Engineer: This site on a bacterial SCP orthologue domain-containing protein from Actinomycetes mixes exposed nonpolar patches with acidic and basic side chains, mostly on helices. How does an antibody Fv cover the greasy parts while accommodating both kinds of charge?

The target is: MARRRIDPGEGELALAAWQRGEATPAQVRTAVRYGLQTLADRAPGTSVEVRVPPAGVVQVIEGPRHTRGTPPNVVETNPDTFLALATGQTSWPDAVGSGAVTASGSRANLTGWLPLWP

The starting Fv is: VH: EVQLVQSGAEVKKPGASVKVSCKASGYDIIYDAYHWVRQAPGQGLEWIGGIVLLLDKIVYRRKFQGRVTMTADTSTSTVYMELSSLRSEDTAVYYCARSAAFSQFNVWGQGTLVTVSS VL: DVQVTQSPSSLSASVGDRVTITCRSSQSLEDDDGDNFLSWYLHKPGKAPQLLIYEASYRQSGVPDRFSGSGSGTDFTLTISSLQPEDFATYYCMQTKSPPRTFGQGTKVEIK

Here is the predicted structure of the unmutated complex.
Amino acid sequence: MARRRIDPGEGELALAAWQRGEATPAQVRTAVRYGLQTLADRAPGTSVEVRVPPAGVVQVIEGPRHTRGTPPNVVETNPDTFLALATGQTSWPDAVGSGAVTASGSRANLTGWLPLWP
Amino acid sequence: EVQLVQSGAEVKKPGASVKVSCKASGYDIIYDAYHWVRQAPGQGLEWIGGIVLLLDKIVYRRKFQGRVTMTADTSTSTVYMELSSLRSEDTAVYYCARSAAFSQFNVWGQGTLVTVSS
Amino acid sequence: DVQVTQSPSSLSASVGDRVTITCRSSQSLEDDDGDNFLSWYLHKPGKAPQLLIYEASYRQSGVPDRFSGSGSGTDFTLTISSLQPEDFATYYCMQTKSPPRTFGQGTKVEIK
């Protein structure tokens, strides 16, 4: 069951608080959910699962359906890394190379859709 | 460190108006909420209202509706509260406070004493 | 409106005492994620209020670790583990779950 959509203005306020280092735990979750919602709106599909515990998960990117007997495409990261990717403070290659992002499956690559907000 | 600096003490007669300013040094006031809180002598803290510029949203406590106006000037990073039709019961110290989004008040102005006497 | 009520209204204590102040809300302050939207403030005459605790249990930067907050839903507690001379003040809880923002009536902590 998808969570209620984040109002863009409320999402922007939470993101700004995070960028200033002032976000509470609740505000970090709001900013991440706003980013996940934005990613899913821009890259609709079900070929890649993006997990950012504890804040949320979305399915993104159009592509071949998962076939029985193959691993799903999964991206997993933490809230701060996700927001850094979304705002352009880090890059996909750097985040994967450092281990801050775990990407499994042949299609688990968000390069074409990041940053969300340069 | 960023501060909220309020205008000086005021002495007013019943029926007059007062406008208190709150300058937010080092903030872009668009991305935060600003609140006004007062404390009358011997009383507790009382929230008057708040303004969030990004959302074009202003909320007043019902007992002040019709007598209070909150405004802001982004070019000077200043928020204002005007209280009209003053009564002796409006004698109080008036504080401005900042919150990220709709959260706790983490930065406060020094307070402005408003005295209403005949 | 959501009302919050503090107990006690005042107390007398000595330096070194453990002090506990409670705040009860007329409605749950907990959201679907389990976050609790209650904050605690310290206020001394002639000074601005000071944020101590936010979201029920998180200590604001620069606040000594003798201050702690706990509770969820409708019942919340501020604890001062070992009262210091600078802690004699009035303490307020405030709910931020829904407007209007509402403060408790205050708890005055006085020297015994």

Analyst: All structures and outcomes here are computed, and none is confirmed by experiment. Numbering is sequential along each chain, without an antibody scheme. Binder residues carry VH or VL, and all others belong to the target.

Engineer: What does VH Ala100Pro/Ala101Gly do in CDR-H3?

Analyst: VH Ala100 makes a backbone hydrogen bond to Gln27, and VH Ala101 grazes Leu13 and Gln27. The mutant is predicted to bind better and becomes the parent, the design that subsequent mutations build on and are compared with. The proline keeps the bond and rests against Glu22, while the glycine only brushes Gln27. VH Gln104 and VH Asn106 gain hydrogen bonds to Glu22, and VH Ser103 loses its bond to Gln27. A rigid residue beside a flexible one may reseat the loop.

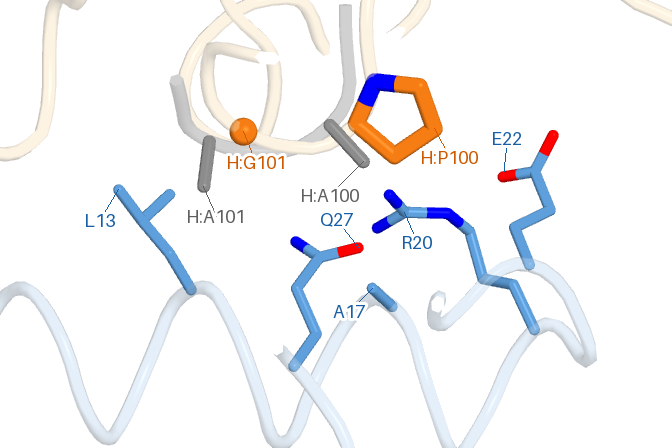
VH Ala100Pro/Ala101Gly is shown with old side chains gray, new ones orange, and target residues including Leu13, Glu22 and Gln27 blue. Here and below, any dashes link polar atoms that lie close in one sampled model; some don't hold up in repeat predictions, and the text doesn't count them.

Engineer: And VH Gly101His/VL Glu55Gln?

Analyst: The glycine lies lightly against Gln27, while VL Glu55, in CDR-L2, hydrogen-bonds to Thr24 and the Ala26 backbone. The modelled interaction gets much weaker. Histidine reaches Glu10 and Leu13, but the recently gained Glu22 contacts disappear, and glutamine keeps neither of the glutamate's bonds. Bulk may displace CDR-H3, and the amide may be a poorer acceptor than the carboxylate.

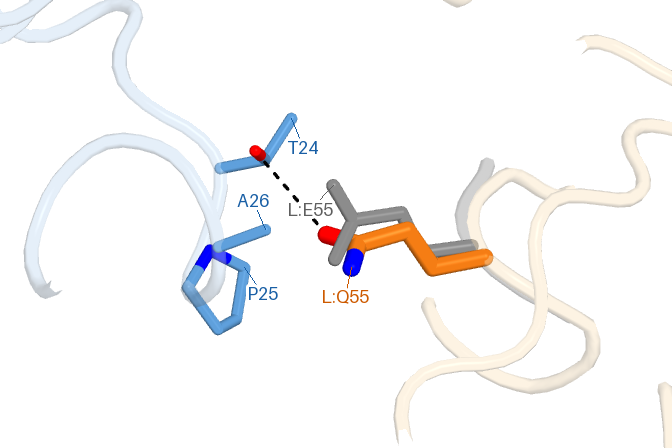
VL Glu55Gln appears beside target Thr24, Pro25 and Ala26.

Engineer: What about VL Phe37Tyr/Tyr58Thr?

Analyst: These rings, in CDR-L1 and CDR-L2, cover Ala26 and Pro25 respectively. The mutant underperforms badly in silico. The new tyrosine hardly reaches Ala26, threonine has no lasting contact, and VL Glu55 loses its bond to the Ala26 backbone. This nonpolar patch probably needs closely fitted rings.

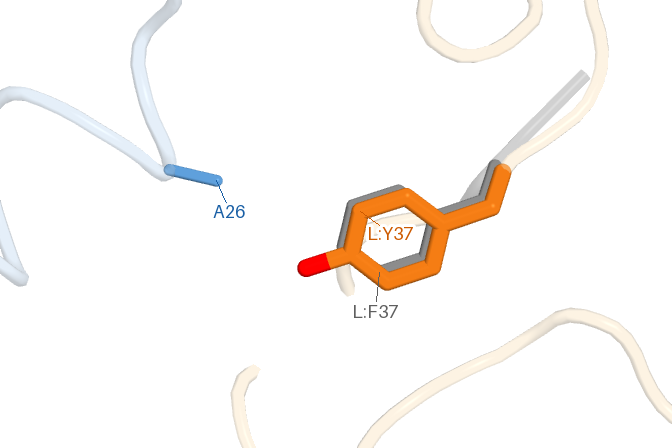
VL Phe37Tyr is shown with target Ala26.

Engineer: How does VH Ala33Gly/Gln104Pro fare?

Analyst: VH Ala33, in CDR-H1, has no stable target contact, and VH Gln104 hydrogen-bonds to the Glu22 backbone. Predicted binding is stronger, so this becomes the parent. The glycine stays off the target and the proline just grazes Thr24, but VH Val52 now meets Leu13 and VH Ser103 gains a backbone hydrogen bond to Gln27. The benefit may come through loop shape, from either mutation or both.

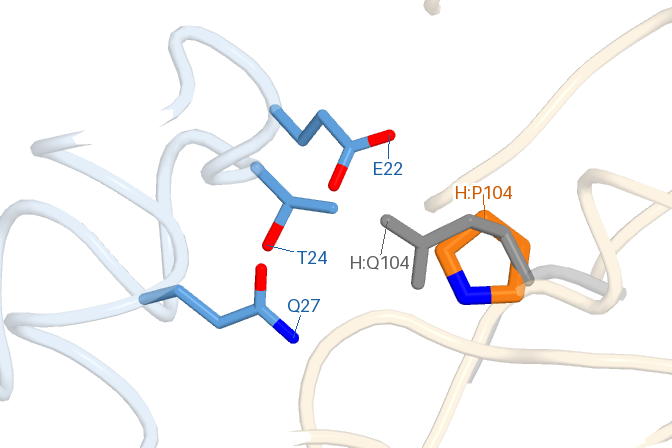
VH Gln104Pro appears with target Glu22, Thr24 and Gln27.

Engineer: What happens with VH Leu55Ile/Phe105Ile?

Analyst: VH Leu55, in CDR-H2, lies against Gly9 and Leu13, while VH Phe105 has no persistent target contact. Predicted binding is about the same, and the parent stays. VH Ile55 keeps only Gly9. The VH Ser103 bond and VL Asp33's packing against Arg29 go, but VH Asp32 also ceases to crowd the like-charged Glu22, so the effects may cancel.

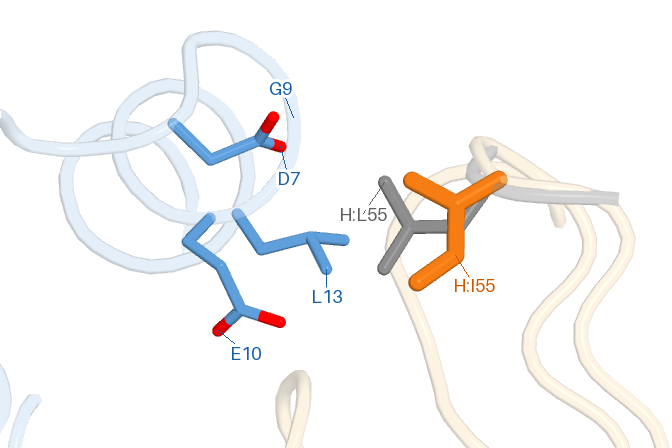
VH Leu55Ile is drawn with target Asp7, Gly9, Glu10 and Leu13.

Engineer: And VH Leu55Ile/VL Asp31Asn?

Analyst: The leucine covers Gly9 and Leu13, and the CDR-L1 aspartate has no regular partner on the target. The mutant performs on a par with the parent in silico and is not kept. Isoleucine holds both contacts here, suggesting that a similar aliphatic side chain suffices and that the removed charge matters little.

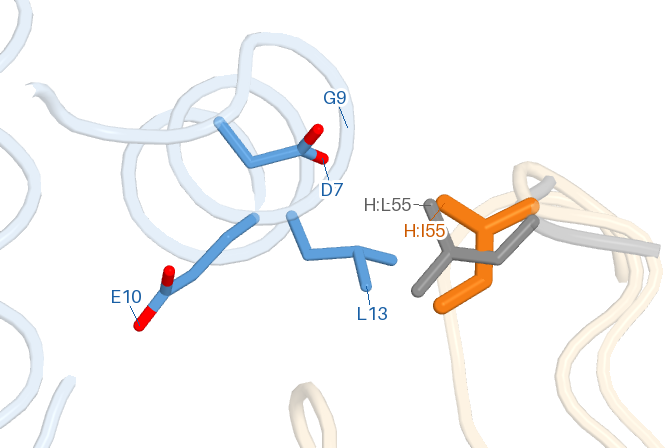
VH Leu55Ile appears near target Gly9 and Leu13.

Engineer: What of VH Leu55Ile/VL Pro99Asp?

Analyst: The same leucine over Gly9 and Leu13 changes, along with a CDR-L3 proline that does not engage the target. The modelled interaction is essentially unchanged, so the parent remains. Isoleucine keeps both contacts, and the new aspartate finds none. VL Asp32 gains a salt bridge to Arg4, with no evident net benefit.

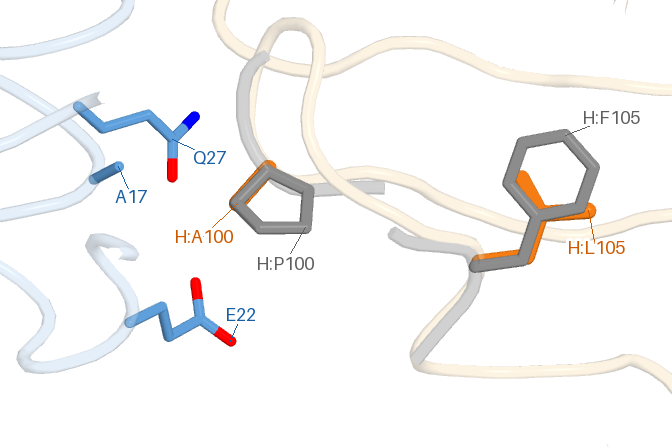
VH Pro100Ala/Phe105Leu is shown with target Ala17, Glu22 and Gln27.

Engineer: What does VH Pro100Ala/Phe105Leu do?

Analyst: VH Pro100 touches Glu22 and has a backbone bond to Gln27, whereas VH Phe105 lacks a lasting contact. Predicted binding holds level, and the parent is retained. Alanine preserves both contacts, and leucine adds none. The VH Ser103 and VH Asn106 bonds go, as does the close approach of VH Asp32 to Glu22. Proline seems dispensable here, hinting that VH Gly101 matters more in their joint gain.

Engineer: And VH Leu55Asp/Gly101Val?

Analyst: The leucine contacts Gly9 and Leu13, and the glycine skims Leu13 and Gln27. This pair is predicted to destabilize the complex greatly. No reliable pose emerges, so contacts cannot explain it. Charge against a nonpolar patch and branching in a tight loop are both plausible causes.

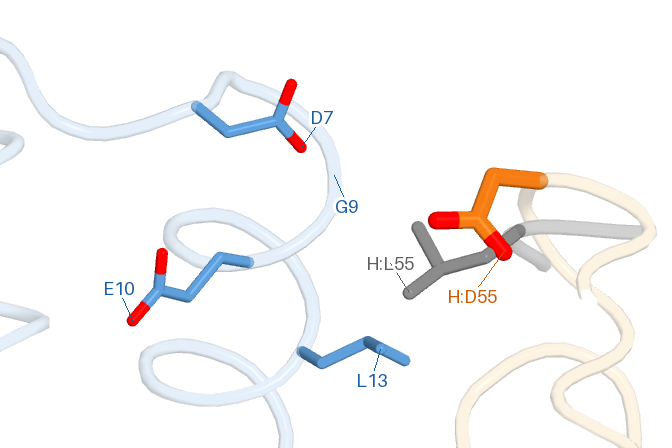
VH Leu55Asp is drawn with target Asp7, Gly9, Glu10 and Leu13.



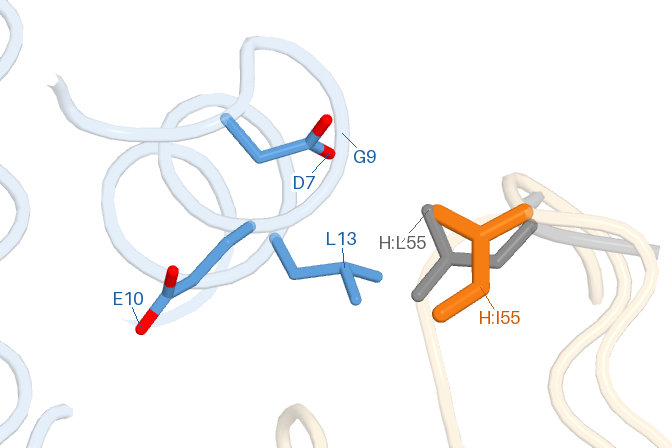
VH Leu55Ile, from the mutant that also carries VL Pro99Asp, appears with target Gly9 and Leu13.

Engineer: How about VH Phe102Ile/Ser103His?

Analyst: In CDR-H3, VH Phe102 leans on Leu13 and VH Ser103 has its backbone bond to Gln27. The mutant is predicted to bind worse. Isoleucine merely brushes Gln27 and histidine makes no lasting contact, although VH Pro104 settles against Thr24. Losing the ring's packing and the hydrogen bond probably outweighs that gain.

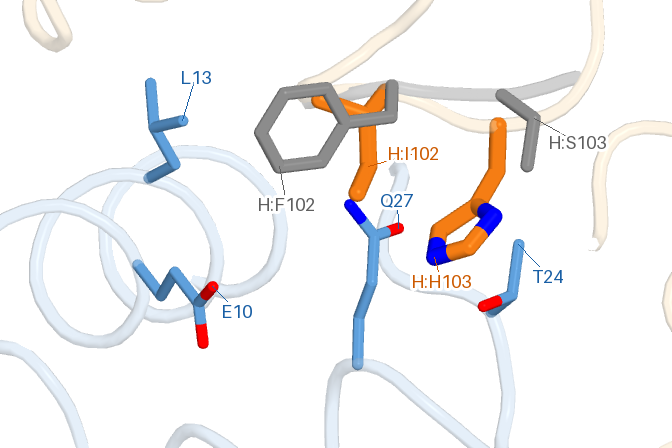
VH Phe102Ile/Ser103His is shown with target Glu10, Leu13, Thr24 and Gln27.

Engineer: What comes of VL Asp32Pro/Asp33Ser in CDR-L1?

Analyst: VL Asp32 has no stable contact in the parent, but VL Asp33 forms salt bridges with Arg3 and Arg33 and lies against Arg29. Predicted binding is weaker. Proline stays off the target, and serine offers only a hydrogen bond to Arg33. A neutral hydroxyl is likely a poor substitute for a carboxylate among arginines.

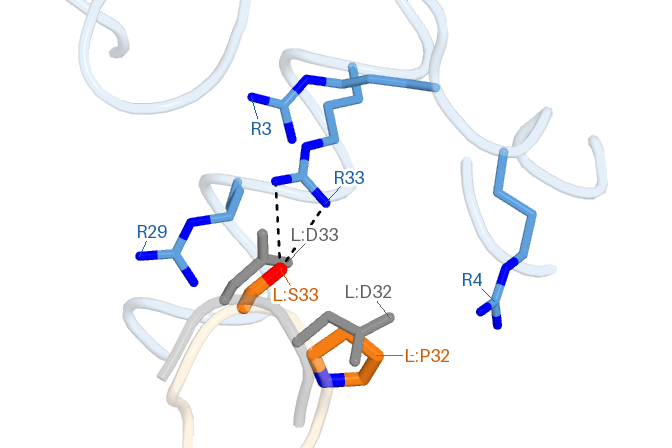
VL Asp32Pro/Asp33Ser appears with target Arg3, Arg4, Arg29 and Arg33.

Engineer: And VH Pro100Leu/VL Asp35Gln?

Analyst: The proline contacts Glu22 and Gln27, while VL Asp35, in CDR-L1, touches Ala26 and forms a salt bridge with Arg29. The modelled interaction gets far weaker. Leucine keeps the proline's contacts and adds Ala17, but VH Phe102 leaves Leu13 and VH Asn106 loses its Glu22 bond. Glutamine only rests against Arg29, which now pairs with VL Asp33. Crowding in CDR-H3, the lost charge, or both may be responsible.

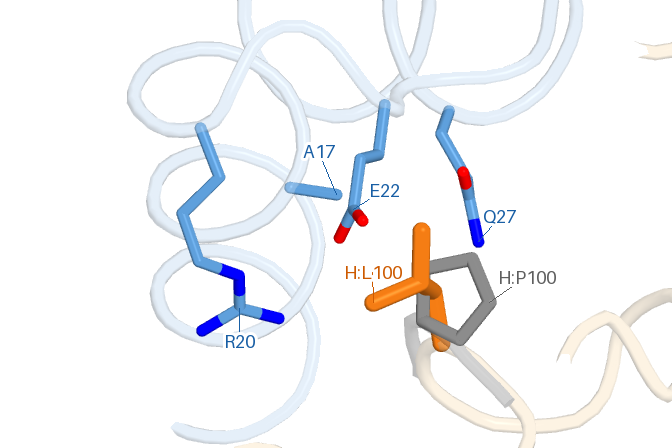
VH Pro100Leu is drawn with target Ala17, Arg20, Glu22 and Gln27.

Engineer: What about VH Gly101Pro/VL Asp32Ala?

Analyst: The glycine grazes Leu13 and Gln27, and the aspartate has no regular target partner. In silico, the mutant underperforms by a wide margin. Proline meets Leu13 and makes a backbone bond to Gln27, and VH Ser103 gains a bond there too. However, VH Pro100 loses its Gln27 bond, and VH Val52 and VH Phe102 come off Leu13. The proline seems to win contacts at its neighbours' expense.

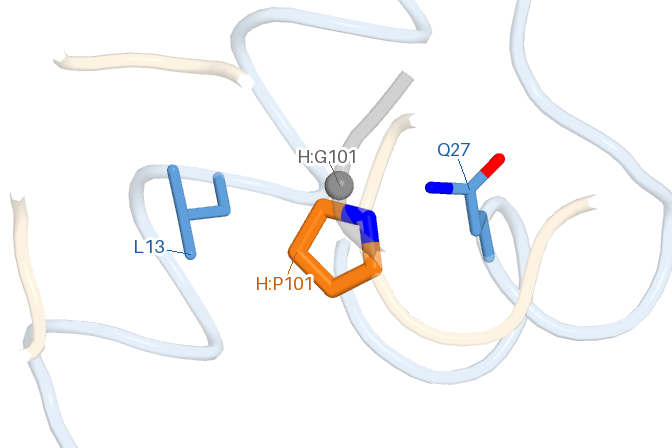
VH Gly101Pro appears beside target Leu13 and Gln27.

Engineer: How does VH Leu54Trp/VL Asp35Tyr do?

Analyst: VH Leu54, in CDR-H2, sits against Glu12 and Leu13, and VL Asp35 engages Ala26 and Arg29. The mutant is predicted to bind far worse, with no trustworthy pose to inspect. Tyrosine cannot supply the salt bridge, and either large ring might fit poorly.

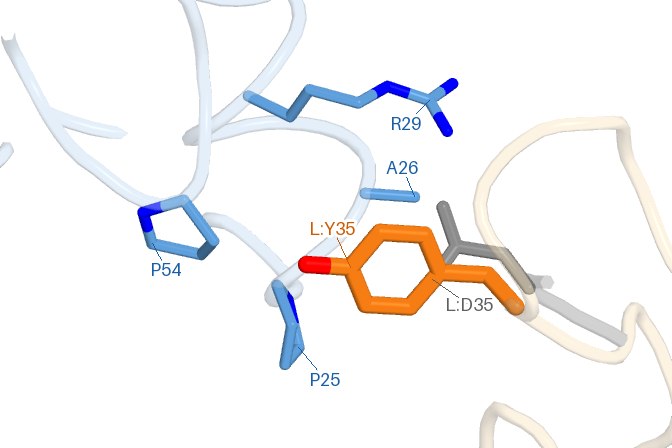
VL Asp35Tyr is shown with target Pro25, Ala26, Arg29 and Pro54.

Engineer: And VH Tyr31Gly/Gly101Ala?

Analyst: VH Tyr31, in CDR-H1, covers Ala16, and VH Gly101 skims Leu13 and Gln27. Predicted binding is much weaker. VH Gly31 only brushes Leu13 and Arg20. The alanine presses on Leu13 and Gln27, and VH Phe102 reaches Glu10, but VH Ser103 loses its backbone bond. Even a methyl may disturb this loop, though the missing tyrosine could equally explain the drop.

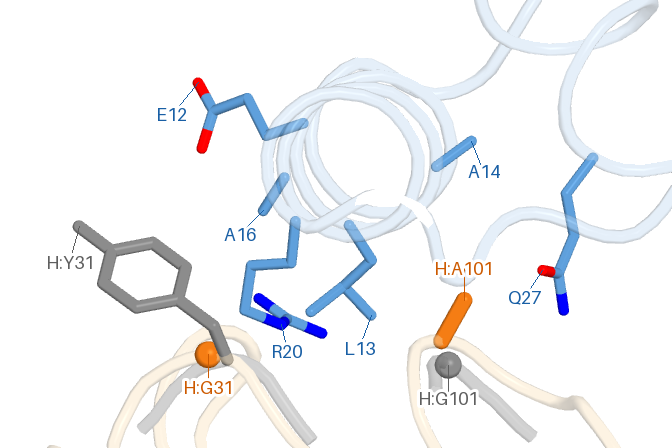
VH Tyr31Gly/Gly101Ala appears with target Leu13, Ala16, Arg20 and Gln27.

Engineer: What happens with VH Val52Thr/VL Glu55Tyr?

Analyst: The CDR-H2 valine touches Leu13, and the glutamate packs and hydrogen-bonds at Thr24 and Ala26. These mutations are predicted to destabilize the complex severely, and the pose is too uncertain to read. Threonine may bring unwelcome polarity to Leu13, while tyrosine probably cannot reproduce the carboxylate's bonds.

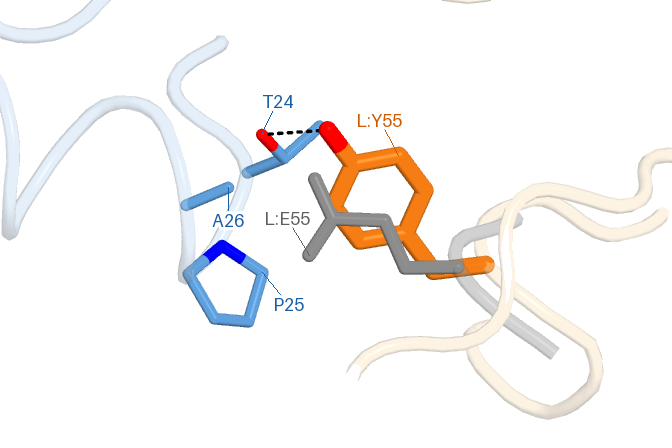
VL Glu55Tyr is drawn with target Thr24, Pro25 and Ala26.

Engineer: And VH Pro100Ser/VL Asp32Tyr?

Analyst: The proline contacts Glu22 and Gln27, while the aspartate has no lasting contact. The modelled interaction gets much weaker, and no dependable pose explains why. Since alanine is tolerated at VH position 100, lost rigidity alone seems insufficient. Serine's polarity or tyrosine's bulk may contribute.

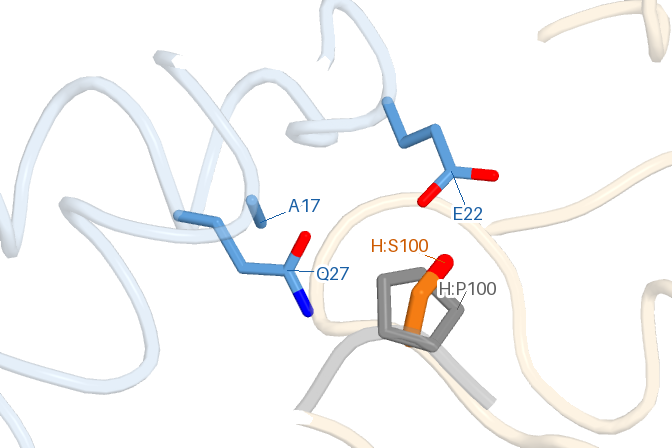
VH Pro100Ser is laid onto the parent's pose beside target Ala17, Glu22 and Gln27.

Engineer: Which design is best overall?

Analyst: The one carrying VH Ala33Gly/Ala100Pro/Ala101Gly/Gln104Pro. It is predicted to bind far better than the start, with moderate confidence in the modelled interface.

Its sequence is: VH: EVQLVQSGAEVKKPGASVKVSCKASGYDIIYDGYHWVRQAPGQGLEWIGGIVLLLDKIVYRRKFQGRVTMTADTSTSTVYMELSSLRSEDTAVYYCARSPGFSPFNVWGQGTLVTVSS VL: DVQVTQSPSSLSASVGDRVTITCRSSQSLEDDDGDNFLSWYLHKPGKAPQLLIYEASYRQSGVPDRFSGSGSGTDFTLTISSLQPEDFATYYCMQTKSPPRTFGQGTKVEIK

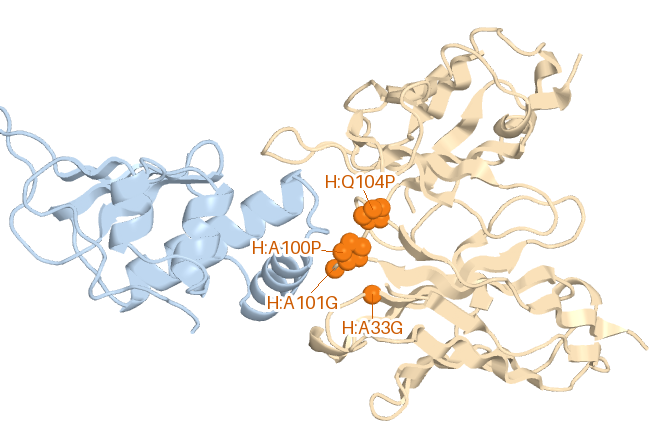
The whole complex is shown with the target pale blue, the binder pale orange, and side chains that differ from the start as orange spheres.

Engineer: So what does this target want from a binder?

Analyst: The predictions favor nonpolar cover for Leu13 from VH Val52, VH Leu54, VH Phe102 and leucine or isoleucine at VH position 55. They favor rings over the small residues, with VH Tyr31 on Ala16, VL Tyr58 on Pro25 and VL Phe37 on Ala26. Carboxylates suit VL positions 33 and 35, facing the arginines, and VL position 55, facing Thr24 and the Ala26 backbone. Salt bridges from VH Asp32 to Arg20 and VH Arg98 to Glu22 persist, though no mutant tests them.

In CDR-H3, they favor a compact fit against Glu22 and Gln27, with proline or alanine at VH 100, glycine at VH 101, and VH Pro104 together with CDR-H1's VH Gly33. Because the mutations come in pairs, individual preferences remain inferences. The predictions argue against enlarging VH Gly101, neutralizing the contacting VL acids, trimming the contacting rings, or making the Leu13 cover polar.